# Side chains at a designed interface with chorismate mutase

The target was chorismate mutase from Thermoprotei: MSYLEELRNEIDVIDEELVRLIAKRLRIVREIARFKVENRIKLLDTQREFKVIEKVRKFSQELGVDPEYLETIFKIIMLICLKEEVRYVEERSSYRCCWEDG

The starting design was a 74-residue minibinder: EEELDFDEEVRDVEEYRRRQYRYFYRFERRLLRRASGSSGRIRRRIRRIPPEIMRVVSRIFDEIIEMLRRLARR

Modelled complex:
Amino acid sequence: MSYLEELRNEIDVIDEELVRLIAKRLRIVREIARFKVENRIKLLDTQREFKVIEKVRKFSQELGVDPEYLETIFKIIMLICLKEEVRYVEERSSYRCCWEDG
Amino acid sequence: EEELDFDEEVRDVEEYRRRQYRYFYRFERRLLRRASGSSGRIRRRIRRIPPEIMRVVSRIFDEIIEMLRRLARR
Repeated sequence: MSYLEELRNEIDVIDEELVRLIAKRLRIVREIARFKVENRIKLLDTQREFKVIEKVRKFSQELGVDPEYLETIFKIIMLICLKEEVRYVEERSSYRCCWEDG
Repeated sequence: EEELDFDEEVRDVEEYRRRQYRYFYRFERRLLRRASGSSGRIRRRIRRIPPEIMRVVSRIFDEIIEMLRRLARR
């Protein structure tokens, strides 16, 4: 096995963990969306998103990673999570008990 | 009256979209010279991410807003 192949295998392991963490984030935001709807809290929370980005930028700098790239990545992650929150709410509000054919 | 105001959520997300697009694009000023010897300054919009990714971002925002509008109509 070449050295390049060994490094690519290490990247594959990292990529799997990244996917698992994003999937876990999505599961948690579904629970957060449930809590928000039950408590009449808006789904979009820009103050929270600002705080997340502040933490990401600070941690990126500490790790020697360009904070603008990680900010961009996390803005996209949070957008996907917002979509999941809204989708979850729409699914739970779908009912057919009041329709003629139901 | 006890339900979330999804019309307000649509407006909030539309404003959020505008702010995020300002992040994904930034404006740079450039000094231009003309053949006449005069100079001027313009602003150019610089894309921070590839256009393929911007299309995905745009689609996700469209889907969020459409879902919120459906919720608002209930």

All structures and binding effects described here came from computation, and none was measured.

## Both ends of the binder's first helix

The first mutant was E8W+V13F+F24I. Binder E8 formed a salt bridge with target K42, while V13 and F24 packed against target L44 and I76, respectively. This variant was predicted to lose affinity, so the starting design remained the running best. W8 only grazed K42, F13 met target L82 in place of L44, and I24 made no lasting contact. Disturbed hydrophobic packing was a plausible cause, though no single swap could be blamed.

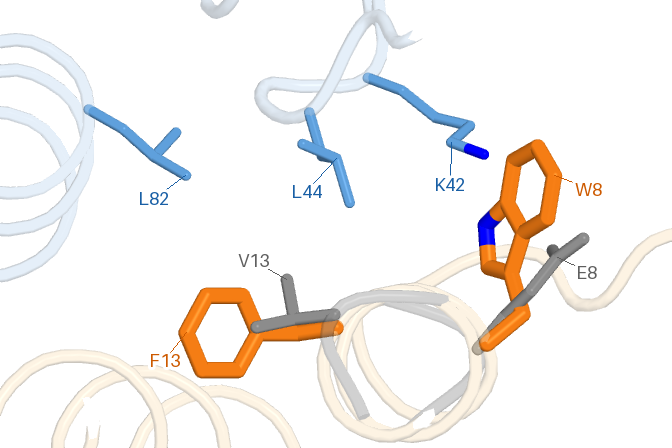
V13F and E8W near target K42, L44 and L82, with old side chains in gray, new ones in orange and target residues in blue. In every panel, a dashed line is a polar contact in that particular model; only those that persist from model to model count as bonds in the text.

In R34K+R73A+R74Q, binder R34 and R73 had no stable partner, and R74 only brushed target S93. Predicted binding improved, and this mutant became the running best. K34 formed a salt bridge with target D66, Q74 hydrogen-bonded to S93, and A73 stayed clear of the target. Binder V57 also came to rest on target L79. The new charge pair may have helped secure the end of the first helix, but its contribution was not isolated.

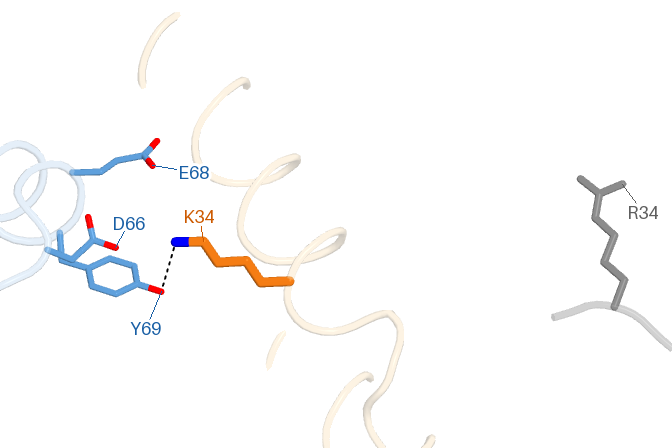
R34K beside target D66, E68 and Y69, with the old binder superimposed on the new pose.

E1N+R30Y replaced binder E1, which had no regular contact, and R30, which formed a salt bridge with target E68. With these swaps in place, the binder was expected to bind better, and both were carried forward. N1 barely reached target R40, whereas Y30 hydrogen-bonded to target D66 and packed against D66, E68 and Y69. Binder Y23 and F27 also gained contacts with E68. Tyrosine offers a broad ring and a hydrogen-bonding hydroxyl, which together may have outweighed an exposed salt bridge.

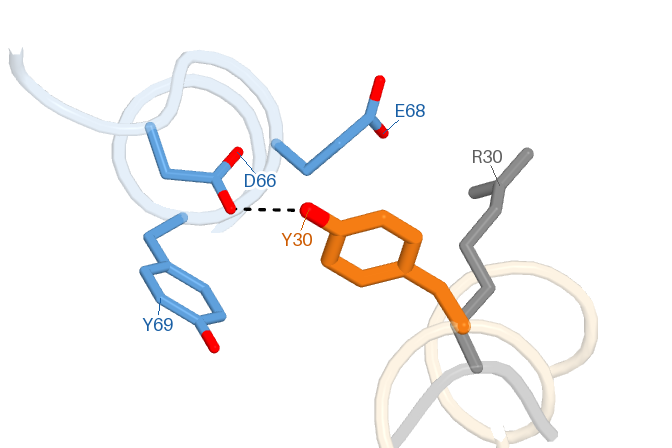
R30Y beside target D66, E68 and Y69.

## Around target L44 and E90

V13I+M67D altered both binder helices. V13 rested on target L44, and M67 lay across target V86, R87 and E90. The variant lost affinity in the prediction and was set aside. I13 still touched L44, but D67 gave up V86 and R87 and brought its negative charge close to E90. Reduced packing and charge repulsion made M67D the likelier cause.

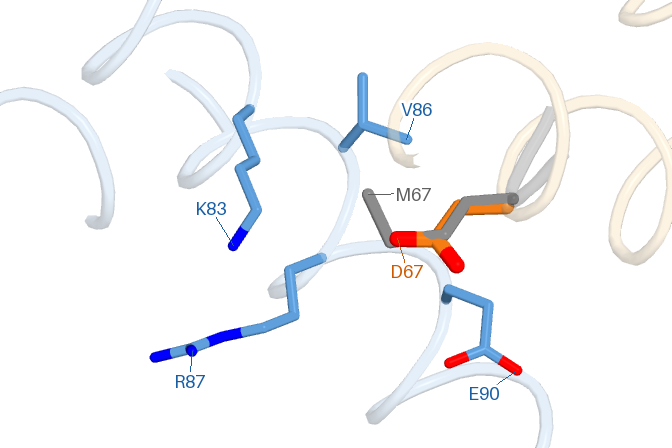
M67D among target K83, V86, R87 and E90.

Y16F removed the hydroxyl from a binder ring that packed against target L44 and E49 and hydrogen-bonded to E49. Modelled binding remained comparable, and the running best kept Y16. F16 lost the hydrogen bond but packed against target L44, T46 and E49. The ring therefore appeared to matter more than its hydroxyl.

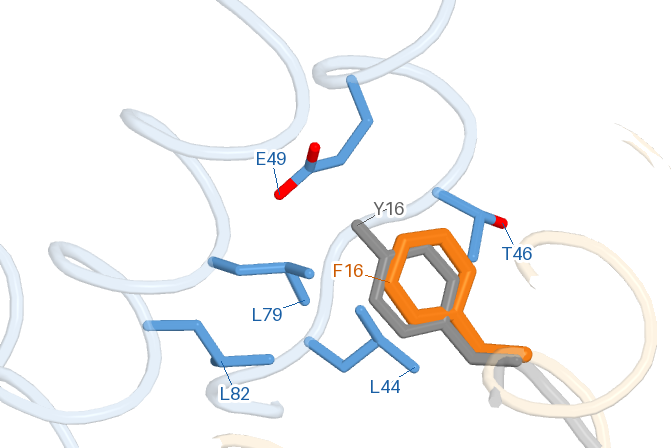
Y16F with target L44, T46, E49, L79 and L82.

## The target's R40–L44 loop and neighbouring helices

E9K reversed the charge of binder E9, which packed against target K42 and L43 and hydrogen-bonded to the backbone of L43 and L44. With lysine there, the binder was predicted to bind far worse, and the swap was rejected. K9 hardly touched K42. Binder E2 lost its backbone hydrogen bond to target R40, and L4 left target R40 and I41, although Y16 gained target L82. A carboxylate can accept hydrogen bonds from backbone NH groups, which a lysine side chain cannot do. E9 thus seemed to anchor the binder's N-terminal region to this loop.

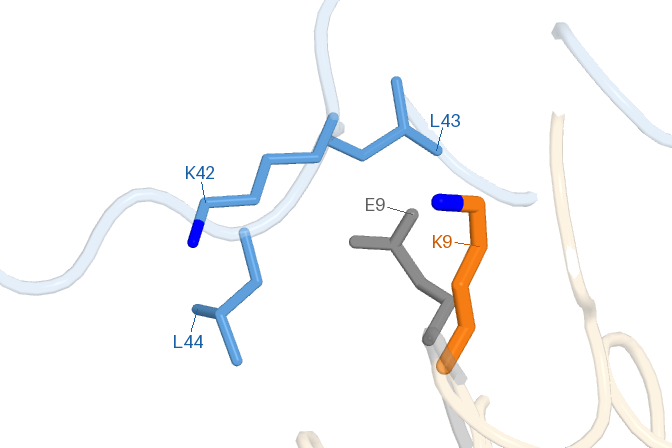
E9K at the target loop residues K42, L43 and L44.

E9P+Y23W changed the same glutamate along with binder Y23. That tyrosine packed against target E71, T72 and K75 and hydrogen-bonded to T72 and the E68 backbone. The variant suffered a large loss of predicted affinity and was dropped. W23 kept the packing and hydrogen-bonded to E71 instead, while P9 made no lasting contact. Binder E2 and L4 lost the same contacts as with E9K, which suggested that removing the carboxylate was again the main problem.

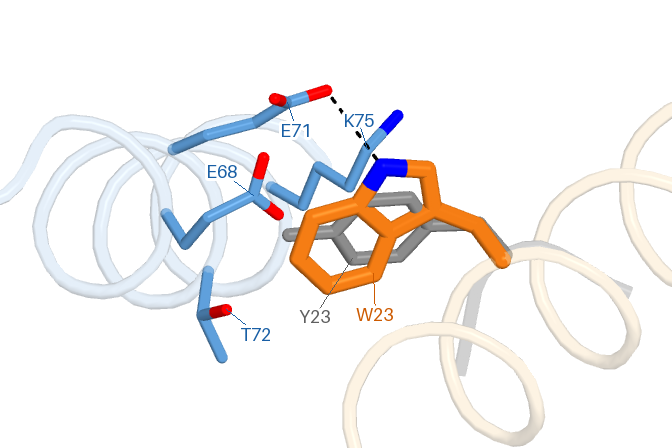
Y23W with target E68, E71, T72 and K75.

E3A+Y16G+I64A shortened three binder side chains. E3 only skimmed target R40, Y16 engaged target L44 and E49, and I64 packed against target L79, L82 and K83. Computed binding deteriorated sharply, leaving the running best unchanged. A3 still skimmed R40, but G16 lost its partners and A64 retained only K83. Binder Q20 also lost its hydrogen bond to target K75. The small residues probably left the middle of the interface underfilled, and glycine may have destabilized the helix as well.

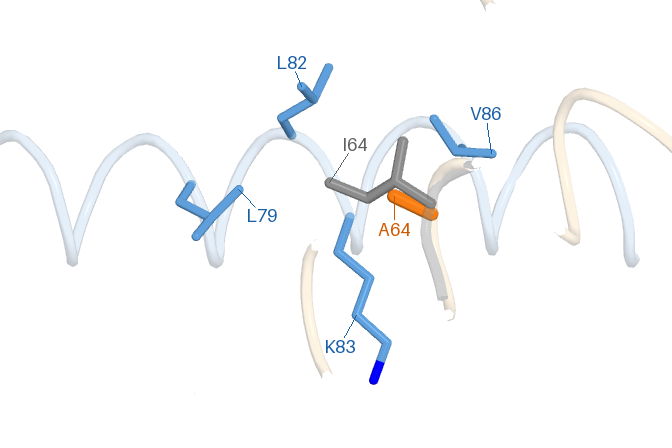
I64A facing target L79, L82, K83 and V86.

In L4F+E8L+E63S, binder L4 had packed against target V37, R40 and I41, while E8 and E63 had formed salt bridges with target K42 and K83, respectively. With these swaps, the binder was expected to bind less well, so none was kept. F4 shifted onto target I41, K42 and L43, L8 scarcely met K42, and S63 touched K83 without a charge pair. Either the displaced packing or the missing charges could have contributed.

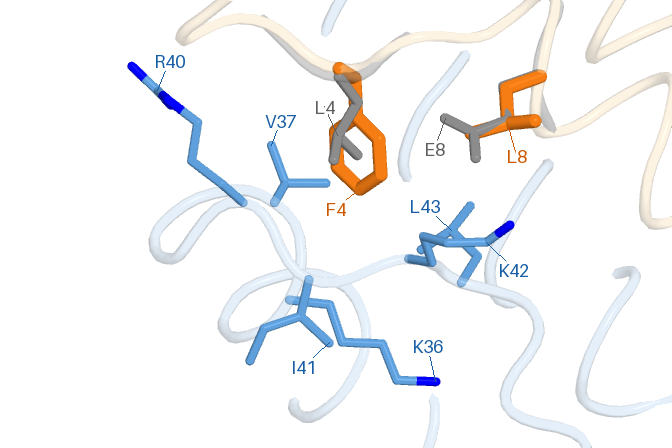
L4F and E8L near target K36, V37, R40, I41, K42 and L43.

L4I+E8Q+Y23H revisited binder L4 on target V37, R40 and I41, E8 on target K42, and Y23 on target E68, E71, T72 and K75. This variant roughly kept its predicted affinity and did not replace the running best. I4 held V37 and R40, while Q8 let go of K42. H23 packed against E71 and K75 and still hydrogen-bonded to T72. The E8 salt bridge therefore looked dispensable, at least in this combination, and a smaller polar ring seemed adequate at position 23.

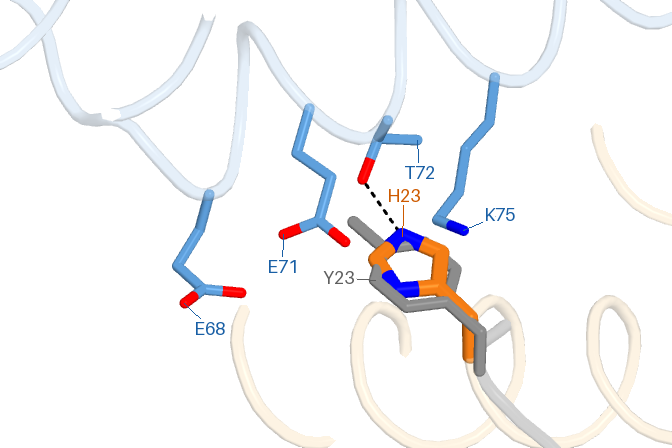
Y23H with target E68, E71, T72 and K75.

## Along the two binder helices

Q20M replaced a binder glutamine that hydrogen-bonded to target K75. Predicted binding stayed about the same, and Q20 was retained. M20 packed against K75, and binder Y16 picked up target L82. Lysine has a hydrocarbon stem beneath its charged tip, so packing may have compensated for the hydrogen bond.

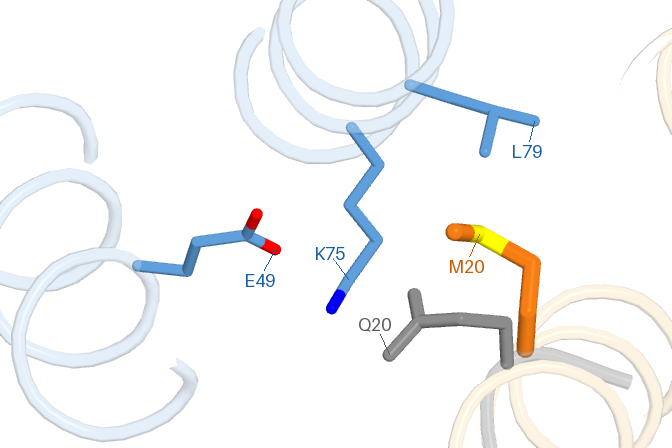
Q20M near target E49, K75 and L79.

F6W+F27S exchanged binder F6, which touched target V89, and F27, which covered target E68, Y69 and T72. With both swaps in place, modelled binding was weaker, and the mutant was discarded. W6 kept V89 and added target L43, but S27 had no stable partner. Binder F24 also lost T72, and Y30 lost target D66. These losses suggested that the F27 ring supported its neighbours as well as covering the target.

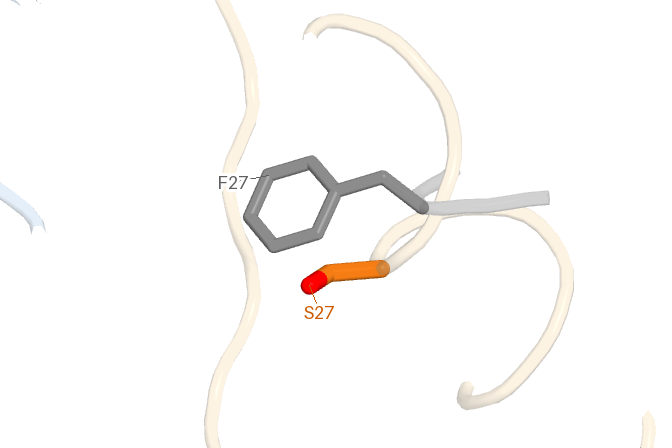
F27S with the old binder superimposed on the new pose, where no target residue was near enough to draw.

In L31I+E63A+Q74R, binder L31 had rested on target Y69, E63 had paired with target K83, and Q74 had hydrogen-bonded to target S93. The variant was predicted to lose affinity and was not adopted. I31 kept Y69, and R74 hydrogen-bonded to target S94 and the E90 backbone. A63 touched K83 but could form no salt bridge. The mutant containing E63S had also lost that bridge and fared worse, a repeated but indirect sign that it helped.

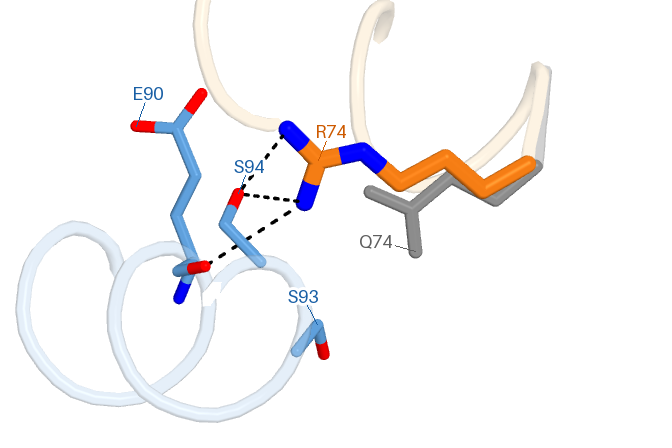
Q74R near target E90, S93 and S94.

L71Y put an aromatic ring where binder L71 packed against target V89 and E90. Computed binding deteriorated greatly, so leucine stayed. Y71 kept V89 but traded E90 for target S93, and binder E2 lost its backbone hydrogen bond to target R40. These modest changes did not fully explain so large an effect, though the bulkier, more rigid side chain may have fitted poorly.

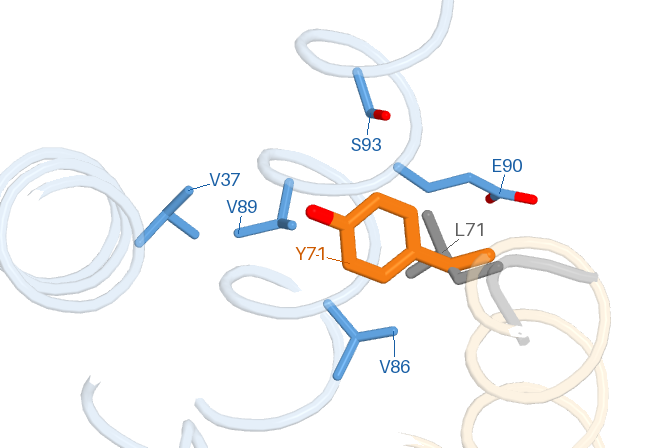
L71Y among target V37, V86, V89, E90 and S93.

F6Y+Y23M+R70Q changed binder F6 on target V89, Y23 on the target's E68–K75 stretch, and R70, which formed a salt bridge with target E90. With these swaps, the binder was expected to bind much worse, and they were abandoned. Y6 kept V89, but M23 touched only K75 and Q70 barely reached E90. Binder Q20 also lost its hydrogen bond to K75. Unlike histidine, methionine did not preserve the hydrogen bond to target T72, and that loss may have compounded the broken salt bridge.

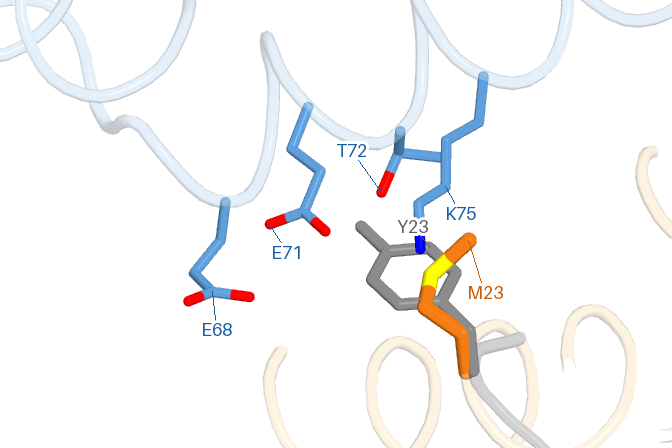
Y23M with target E68, E71, T72 and K75.

In Y16N+F27K+M67Y, binder Y16 had engaged target L44 and E49, F27 had covered target E68, Y69 and T72, and M67 had spanned target V86, R87 and E90. The variant lost a great deal of predicted affinity and was rejected. N16 only grazed its partners, K27 exchanged packing for hydrogen bonds to T72 and the E68 backbone, and Y67 lost E90. Binder V13 also came away from L44. As with Y16G and F27S, removing the rings probably cost packing, which the new hydrogen bonds did not appear to replace.

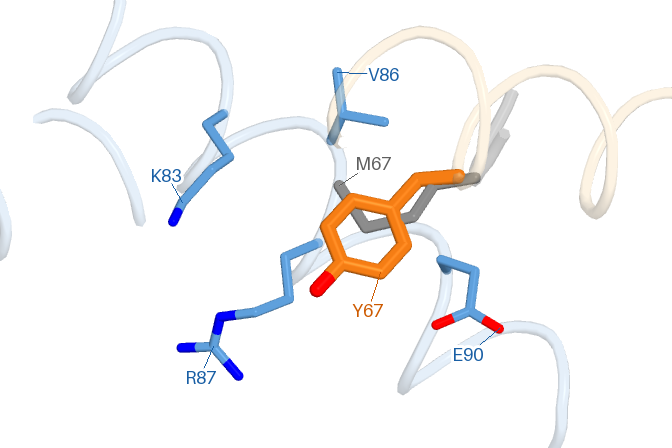
M67Y among target K83, V86, R87 and E90.

## The binder's termini and second helix

E2P+Q74R involved binder E2, whose backbone hydrogen-bonded to target R40, and Q74, which hydrogen-bonded to target S93. Modelled binding remained comparable, and the running best stood. P2 kept the backbone bond and added packing against R40, while R74 bonded to S93. Both ends seemed tolerant, which suggested that position 74 explained little of the earlier gain from R74Q's mutant or the loss from the one containing Q74R.

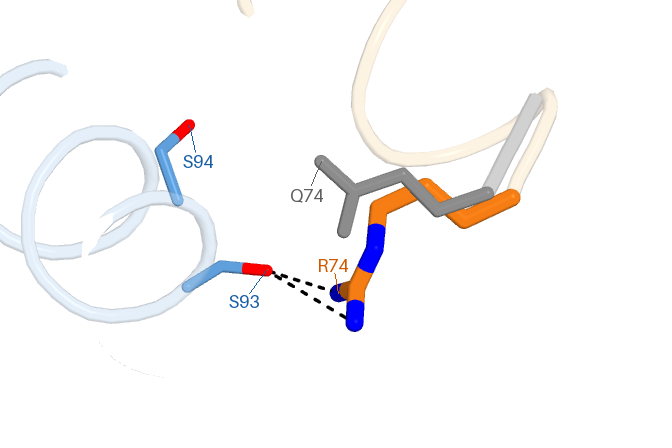
Q74R beside target S93 and S94.

V57Q+F61K replaced two hydrophobic binder residues that both packed against target L79. With this pair in place, predicted binding was far worse, and neither swap was kept. Both new side chains still touched L79, and Q57 and binder I53 reached target I76. However, binder V13 lost target L44, and Q20 lost its hydrogen bond to target K75. Placing an amide and a charge against leucine probably carried a cost in shedding water, and may also have disturbed packing between the binder's helices.

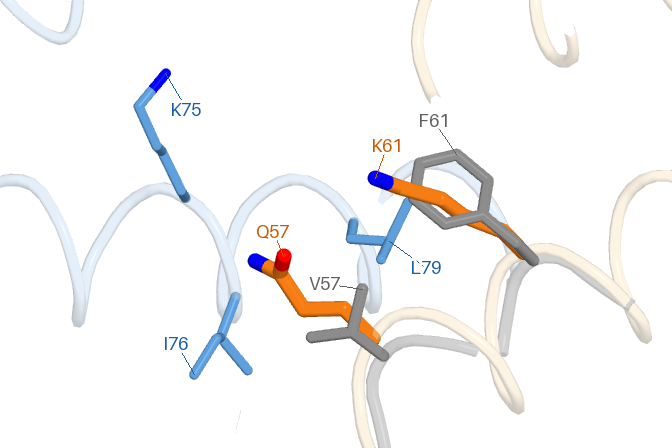
V57Q and F61K near target K75, I76 and L79.

P50M replaced a proline in the binder's second helix that had no stable contact with the target. The variant was predicted to gain affinity and became the running best. M50 made no lasting contact either, and binder I64 lost its packing against target L79. The contacts did not explain the gain, although an effect on the binder's own conformation was possible.

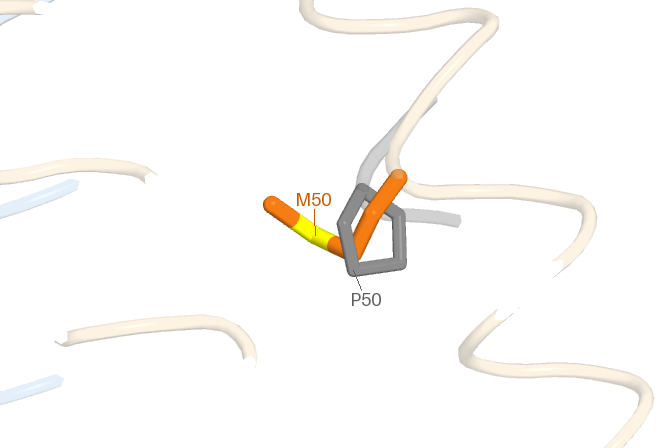
P50M, with no target residue near enough to draw.

## The whole interface

The best design overall carried E1N+R30Y+R34K+P50M+R73A+R74Q. It was predicted to bind far better than the starting design, and its interface was modelled with confidence.

Its sequence was: NEELDFDEEVRDVEEYRRRQYRYFYRFERYLLRKASGSSGRIRRRIRRIMPEIMRVVSRIFDEIIEMLRRLAAQ

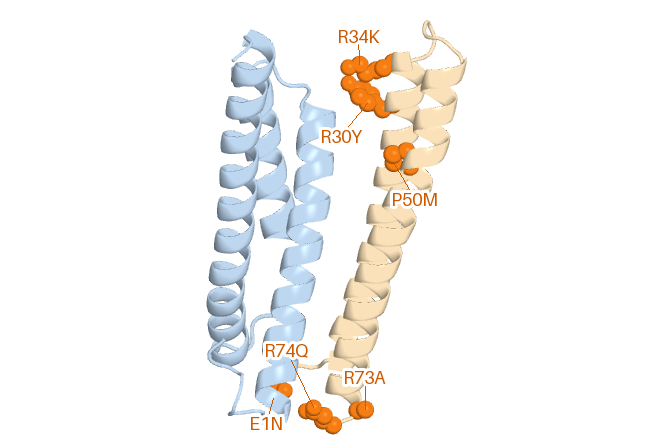
The final complex, with the target in pale blue, the binder in pale orange and side chains that differed from the start as orange spheres.

The predictions favored a glutamate at binder position 9, where it could hydrogen-bond to the backbone of the target loop around L43. Along the first helix, they favored aromatic rings at position 16 against target L44 and E49 and at position 27 against target E68, Y69 and T72. Position 23 suited a ring able to hydrogen-bond to T72, either tyrosine or histidine. Binder Y30 and K34, both engaging target D66, arrived in mutants with better predicted binding.

On the second helix, the predictions favored hydrophobic V57, F61 and I64 facing target L79 and L82, with M67 at target V86 and L71 at target V89. Binder E63 and R70 supplied complementary charges for target K83 and E90. Apart from position 71, this evidence came from combined swaps and was less certain. Methionine was preferred to proline at binder position 50, while positions 2, 20 and 74 tolerated the alternatives tried.

The changes to avoid, by these predictions, were removing the carboxylate at binder position 9, stripping the rings from 16 or 27, placing polar side chains against target L79, bringing an acid close to target E90, and enlarging binder L71 to tyrosine.